User: What is the target, and where does the binder sit?

Reply: It is a single-stranded DNA-binding protein from a bacterium of the Terrabacteria group. The site is a largely hydrophobic face of beta strands, bordered by charged residues and loops. All structures and binding outcomes here are predicted, and none is measured.

User: The target sequence is: MLNKVILIGRLTRDPDYRSTPSNVSVCTFTLAVDRNFTNQQGEREADFIPIVTWRNLADTCHRYLSKGRLVAVSGRLQTRSYEGNDGQKRYVTEVVADEVRFLERSTTSTQGEGFPHNPAGSSPAPGFEPIDEEDDELPF

The starting minibinder is: SHFSAREIKILQLRAIIAQIENAIRYVEEKMREAAGRDPEELRALINIKEFLLELLRRYERMLAAQ

Computed backbone of the complex, before any changes:
């Protein structure tokens, strides 16, 4: 069986972050993904795809992503059901992300910058610390 | 219906690889549009292309191991 989704698009709003009762991080956002064609008015329409991220990926997405950010997502489609307010069963289709890639401006867990491991120890050491991590440009 | 498990895996990997290659072509076109006009977007697109190349190499290795 095959279930693989690769998307490139922009967040339509800031992510929504929460913890489950069992203390698992979840972060959700909607990605606007342009279609490969234009409509009769010459406009390119978009699909709005709900993305779900879990655990460490959720923490990363919450920390770094905001409305308008350009990202790539690799994941899978999943469906789930819930009971609506009218008592009827409803179905939602979502992409559960395995990976999300975006340009950092980073300050985060993956470390964009030198931590104060600035070896000089964090003392502002005199004038000099070439710990330049290369820095601004992601290697990917 | 007469595909072996190995043959099904090969078909799956080839489909994923083709998808990644299409995504790379899309990103390269967007990079050309951003070049000289929007340096921050160009940098974001370069980063996304590098990620797609990582994915491509990963799936190509899986295919080669079949």

How do they meet?

Reply: The binder's first helix lies along the target's N-terminal stretch, from M1 to I8. Its second helix covers the target's L70 to A72 and L103, and forms salt bridges with the target's R10, E99 and R101. This is the initial working design.

User: What does E41Y/E50L do?

Reply: It scores below the working design. In the second helix, the binder's E41 pairs with the target's R10, while E50 has no stable contact. Tyrosine cannot make that salt bridge, a plausible cost, though no reliable pose emerges to show the new contacts.

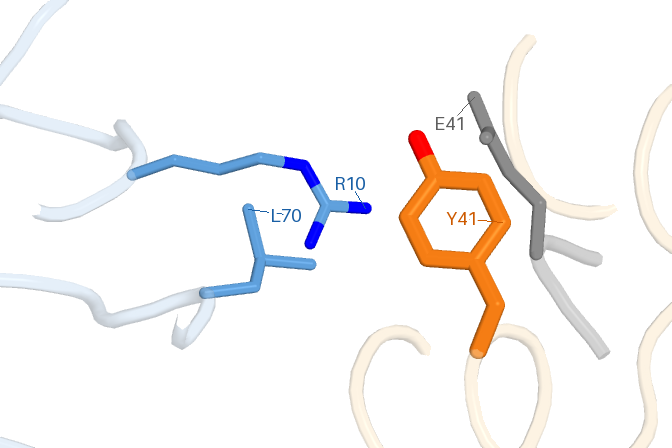
E41Y beside the target's R10 and L70, with the old side chain gray, the new one orange and target residues blue. These views use one predicted model apiece and draw its polar contacts as dashes; the discussion ignores those that don't recur across predictions.

User: And I48V/E50D?

Reply: The calculation disfavors it. The binder's I48 nestles against the target's I8, L70, V71 and A72. Valine, one carbon smaller, may underfill that patch, but the pose is uncertain and E50D could contribute.

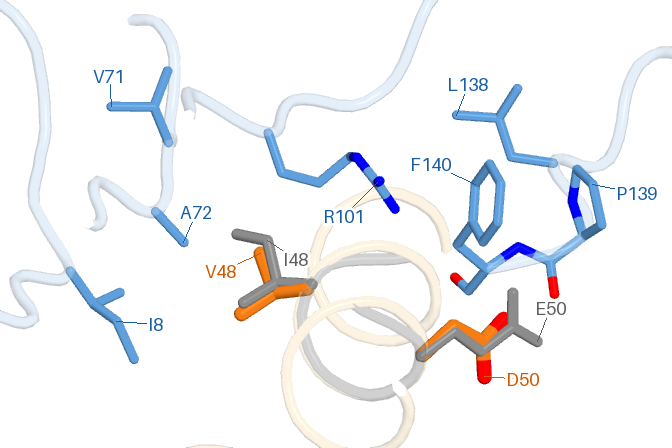
I48V/E50D with the target's I8, V71, A72 and R101.

User: How about I48A/L55F?

Reply: This variant is predicted to bind far more weakly, with no dependable pose. Alanine removes most of the side chain covering that same patch. The binder's L55 only grazes the target's S74 and E99, and phenylalanine might crowd that edge.

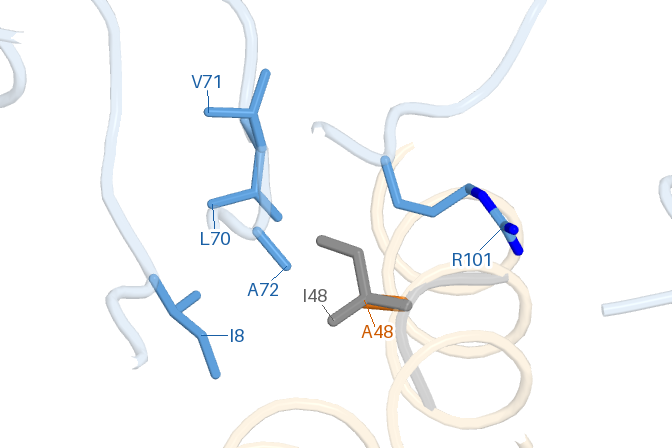
I48A facing the target's I8, L70, V71 and A72.

User: What about E54G/L55N?

Reply: It ranks worse, and its placement is unclear. The binder's E54 pairs with the target's R101. Glycine removes that bridge, and both new residues are poor helix formers, so the second helix may loosen.

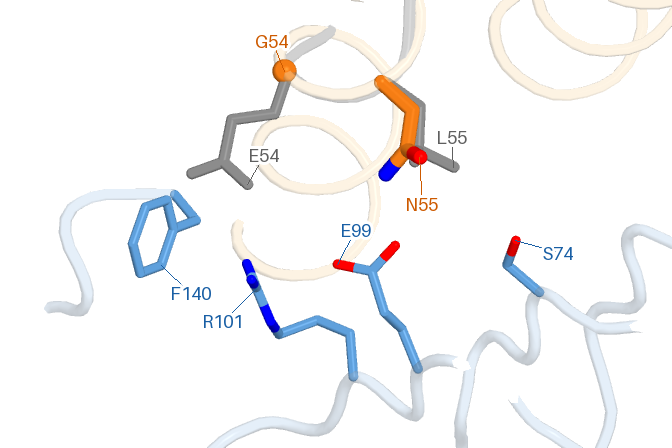
E54G/L55N near the target's S74, E99 and R101.

User: How does Q19Y/F51E fare?

Reply: It is a much poorer predicted binder, without a trustworthy pose. The binder's F51 rests on the target's A72, E99 and R101, so glutamate would trade a broad ring for a negative charge beside E99. That seems costly, although tyrosine also adds bulk where the binder's Q19 skims the target's K4 and I6.

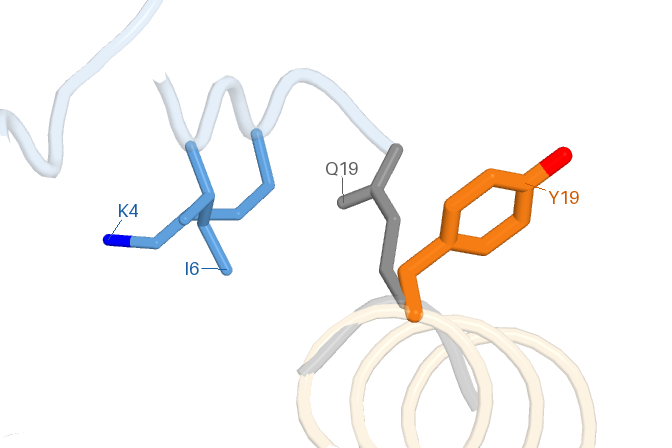
Q19Y beside the target's K4 and I6.

User: And A44Y/I46W?

Reply: The pair scores below the working design. The binder's small A44 sits against the target's L103, where tyrosine may not fit, while I46 has no lasting contact. Without a clear pose, crowding remains a guess.

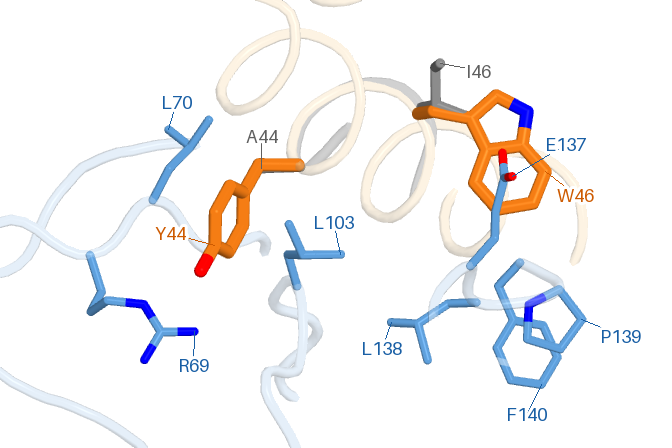
A44Y/I46W with the target's L70, L103 and E137 to F140.

User: What happens with Q12T/L55V?

Reply: Predicted binding is weaker, and the pose is unresolved. The binder's Q12 hydrogen-bonds to the backbone of the target's M1 and leans on L2. Threonine may be too short for this, and both new residues branch near the backbone, which helices tolerate poorly.

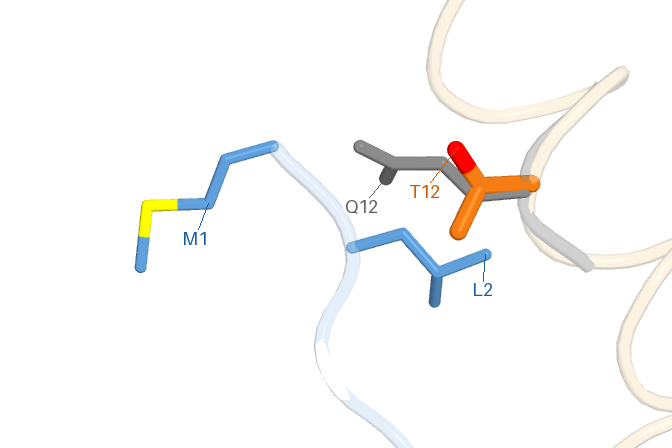
Q12T next to the target's M1 and L2.

User: What about Q12E/A23K/R43E/E54R?

Reply: This variant is favored by the calculation and becomes the working design. The pose shifts, and the binder's E12 hydrogen-bonds to the backbone of the target's L2. The binder's K23 lies across the target's I6 and I8, where alanine hardly reached, and its E43 settles against the target's L103, which arginine only brushed. The binder's unchanged Q19 gains a hydrogen bond to the target's I6 backbone.

These gains may outweigh the binder's R54 placing a like charge near the target's R101, in place of a salt bridge. No single replacement can take the credit.

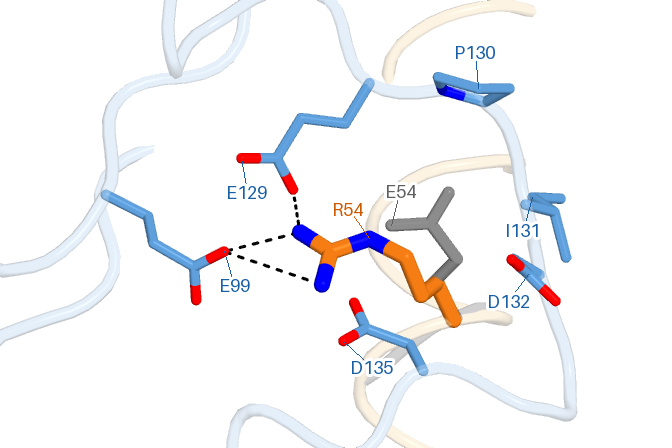
E54R with the target's E99, E129, D132 and D135.

User: What does E41V/E50T do from there?

Reply: It ranks far worse, with no credible pose. The binder's E41 pairs with the target's R10, and its E50 now pairs with the target's R101. Neither replacement can keep its salt bridge, and both may weaken the helix.

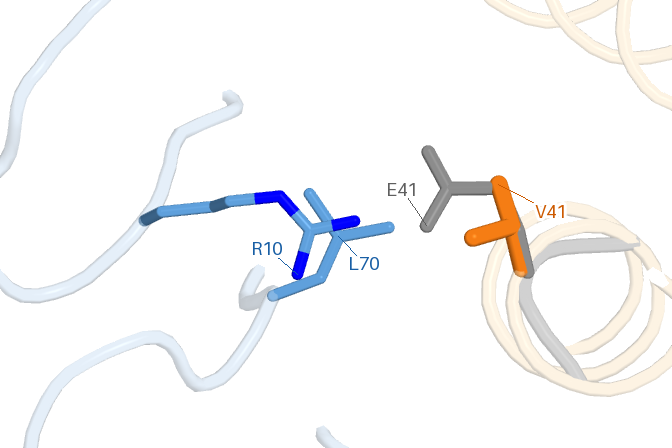
E41V beside the target's R10 and L70.

User: And E43S/F51Q?

Reply: The calculation strongly disfavors it and leaves its placement in doubt. Serine offers less surface to the target's L103, and glutamine lacks the ring that covers the target's A72, E99 and R101. Lost packing is a likely cause.

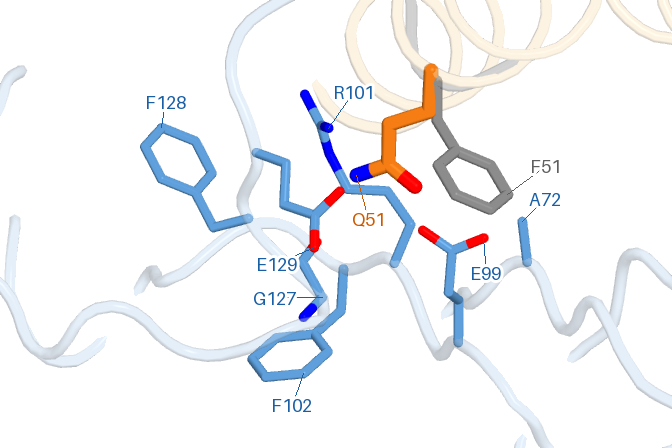
F51Q facing the target's A72, E99 and R101.

User: How about K9M/I16W/Q19F/N47D?

Reply: It scores far below the working design, with no reliable pose. The binder's K9 has no regular contact, but its I16 rests on the target's L2 and K4, where tryptophan may be too large. Phenylalanine cannot keep the binder's Q19 bond to the target's I6 backbone. The binder's N47 hydrogen-bonds to the target's R101 and F102 backbone, and aspartate loses its donor group. Any of these could matter.

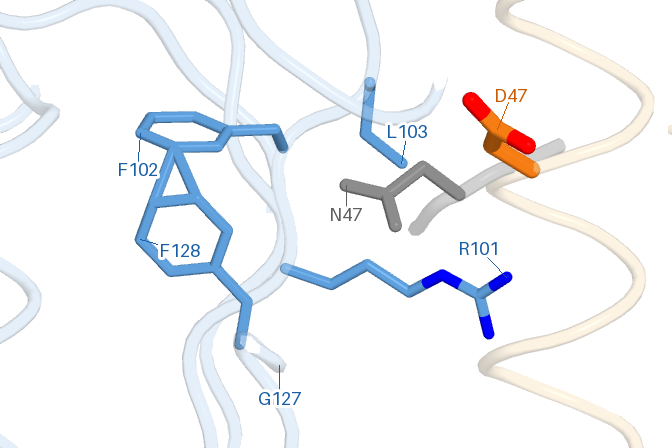
N47D with the target's R101, F102 and L103.

User: What about S1G/L11A?

Reply: It is a better predicted binder, and both replacements carry forward. The pose shifts, but neither position, at the binder's N-terminus or in its first helix, holds a contact before or after. The contacts do not explain the gain.

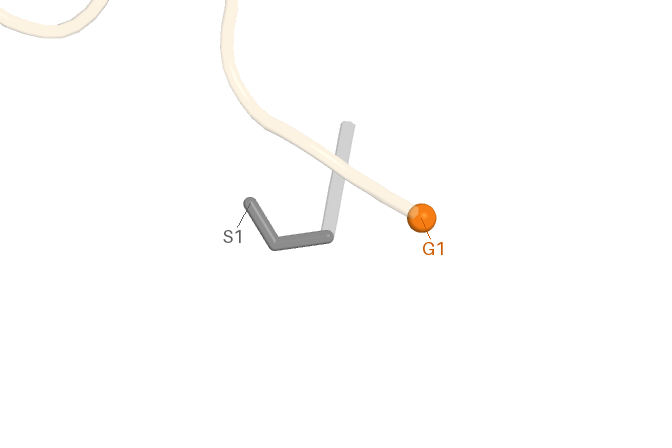
S1G, with no target residue near enough to draw.

User: And A5P/K23A/E43R/R54E?

Reply: It ranks worse. The binder's P5, like A5, stays clear of the target, and the other replacements restore starting residues. In a shifted pose, the binder's E54 regains its bridge to the target's R101, but A23 only grazes the target's I6 and I8. The binder's R43 loses glutamate's packing against the target's L103 and its current bridge to R105, and the binder's Q19 loses its backbone bond. The restored bridge apparently cannot compensate, though proline may also disturb the helix.

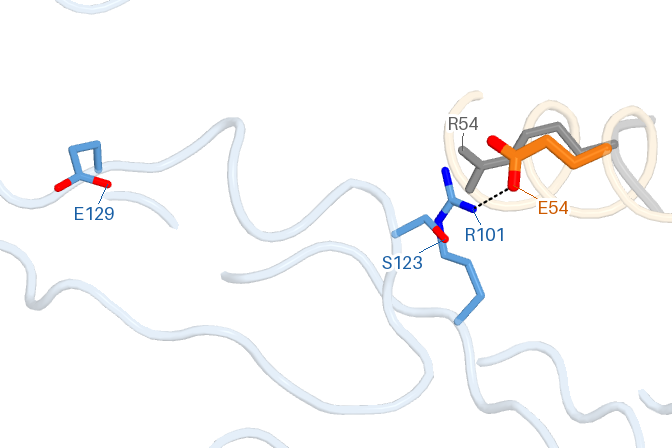
R54E near the target's R101, S123 and E129.

User: How does E41R/E43S fare?

Reply: Binding is predicted to be much weaker, with no settled pose. The replacements remove the acids that pair with the target's R10 and R105, and the binder's R41 would probably repel R10.

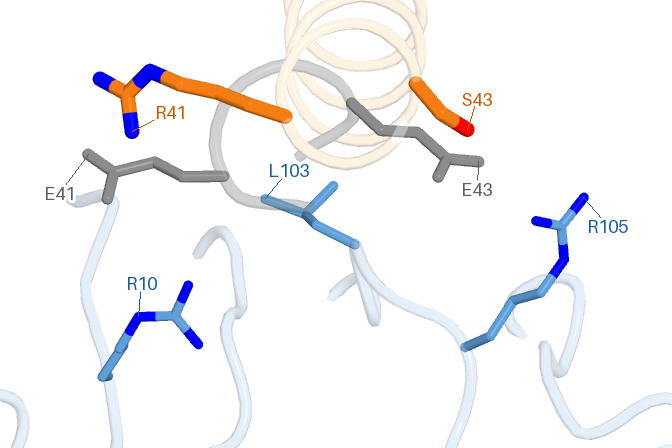
E41R/E43S with the target's R10, L103 and R105.

User: What about E43D/Y59D?

Reply: The calculation disfavors it, and the pose moves. The binder's D43 scarcely reaches the target's L103 and loses the R105 bridge. Its D59 drops the hydrogen bond and packing that tyrosine makes with the target's K4. Aspartate has a suitable charge for both partners but appears too short.

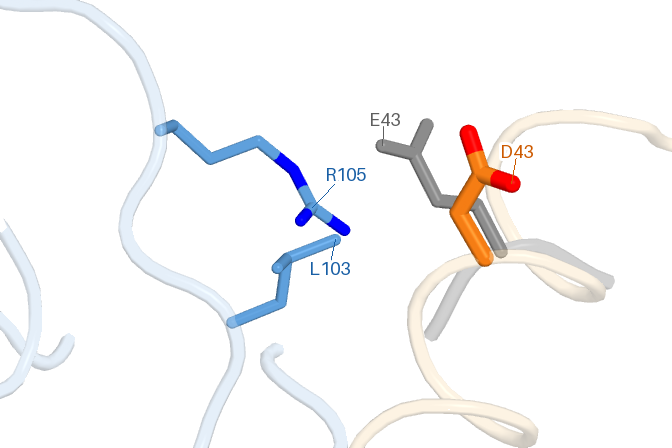
E43D beside the target's L103 and R105.

User: And I20V/K23R/E41S/Y59L?

Reply: This variant is a far poorer predicted binder, with no convincing pose. Valine trims the side chain resting on the target's I6, and arginine alters the one spanning I6 and I8. Serine forfeits the bridge to the target's R10, and leucine cannot hydrogen-bond to its K4. The effects cannot be separated.

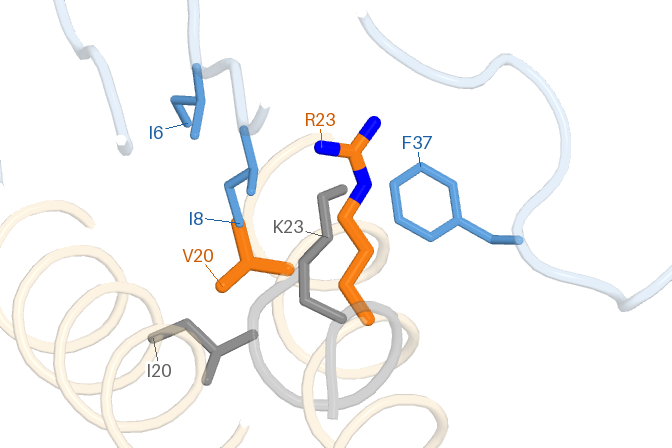
I20V/K23R near the target's I6, I8 and F37.

User: What does E12I/L52Q do?

Reply: It ranks much worse, and its pose is uncertain. Isoleucine cannot reproduce the hydrogen bond from the binder's E12 to the target's L2 backbone. The binder's L52 lightly contacts the target's I6 and I8, and polar glutamine may suit that hydrophobic setting poorly.

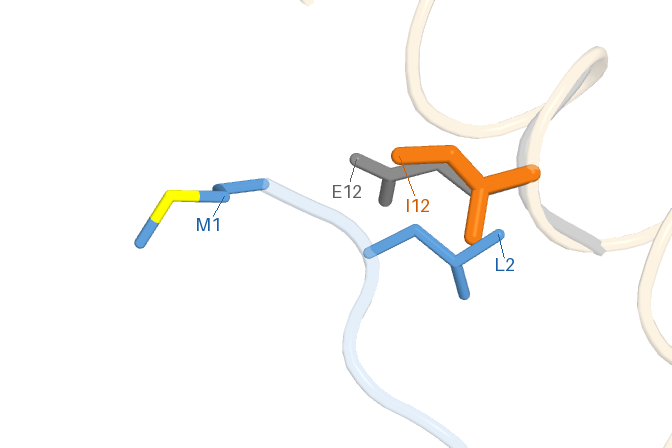
E12I next to the target's M1 and L2.

User: How about I8R/N22R?

Reply: It scores above the working design and takes its place. Neither original first-helix residue holds a contact. Afterward, the binder's R8 still has none, and R22 just brushes the target's E137. The pose shifts, and the binder's E12 loses its bond to the target's L2 backbone. Attraction to the target's acidic tail might help, but the contacts offer little explanation.

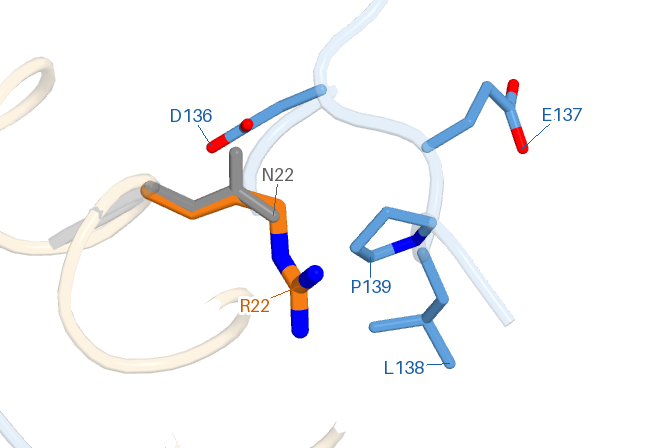
N22R with the target's D136, E137, L138 and P139.

User: And I16Y/Q19L?

Reply: It is predicted to bind far more weakly. In a shifted pose, the binder's Y16 still lies on the target's L2 and K4. Its L19 rests on the target's K4 and I6 but lacks glutamine's hydrogen bond to the I6 backbone. That loss may be responsible, or tyrosine's bulk may displace the helix.

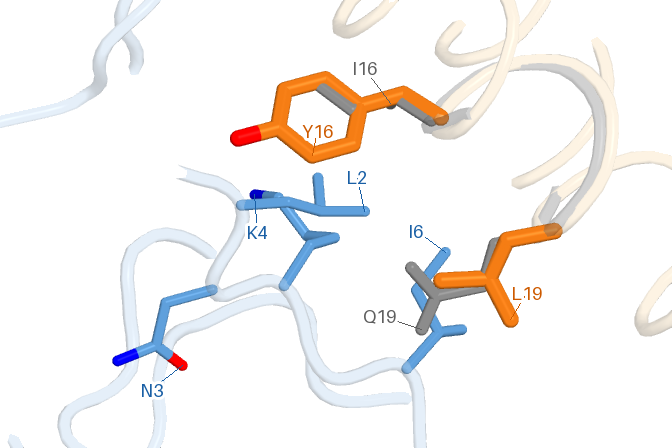
I16Y/Q19L with the target's L2, N3, K4 and I6.

User: Which design is best overall?

Reply: The one carrying S1G/I8R/L11A/Q12E/N22R/A23K/R43E/E54R, which ranks far better than the start and has a confidently predicted interface.

Its sequence is: GHFSARERKIAELRAIIAQIERKIRYVEEKMREAAGRDPEELEALINIKEFLLRLLRRYERMLAAQ

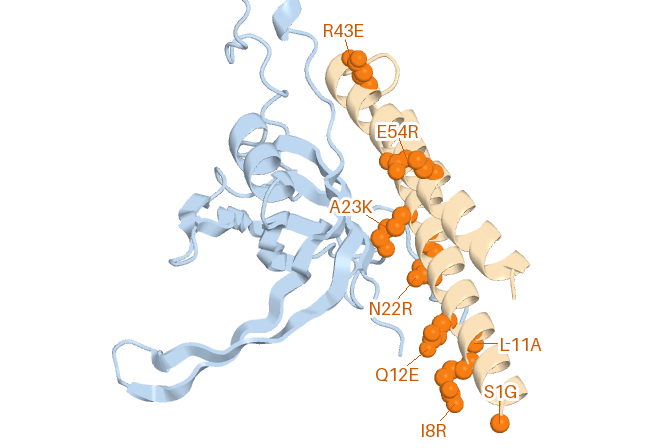
The final complex, with the target pale blue, the binder pale orange and side chains that differ from the start as orange spheres.

User: What does this target want from a binder?

Reply: The predictions favor a hydrophobic center with long polar side chains around it, though every variant combines replacements, so individual roles are inferred. The binder's I48 and L45 cover the patch around the target's L70, aromatic F51 covers the target's A72, and small A44 fits against the target's L103. The binder's I16, I20 and K23 lie along the target's L2 to I8.

Hydrogen bonds to the target's backbone come from the binder's E12 to M1, Q19 to I6 and N47 to F102, while the binder's Y59 bonds to the target's K4. The binder's E41 pairs with the target's R10, its E43 reaches the target's L103, and its R54 and R58 pair with the target's E99.

The calculation disfavors variants that shrink the binder's I48, make F51 polar, remove the acid at 41 or shorten E43. It also disfavors those with aromatic bulk at binder positions 16 or 44, or hydrophobic side chains at 12 or 19.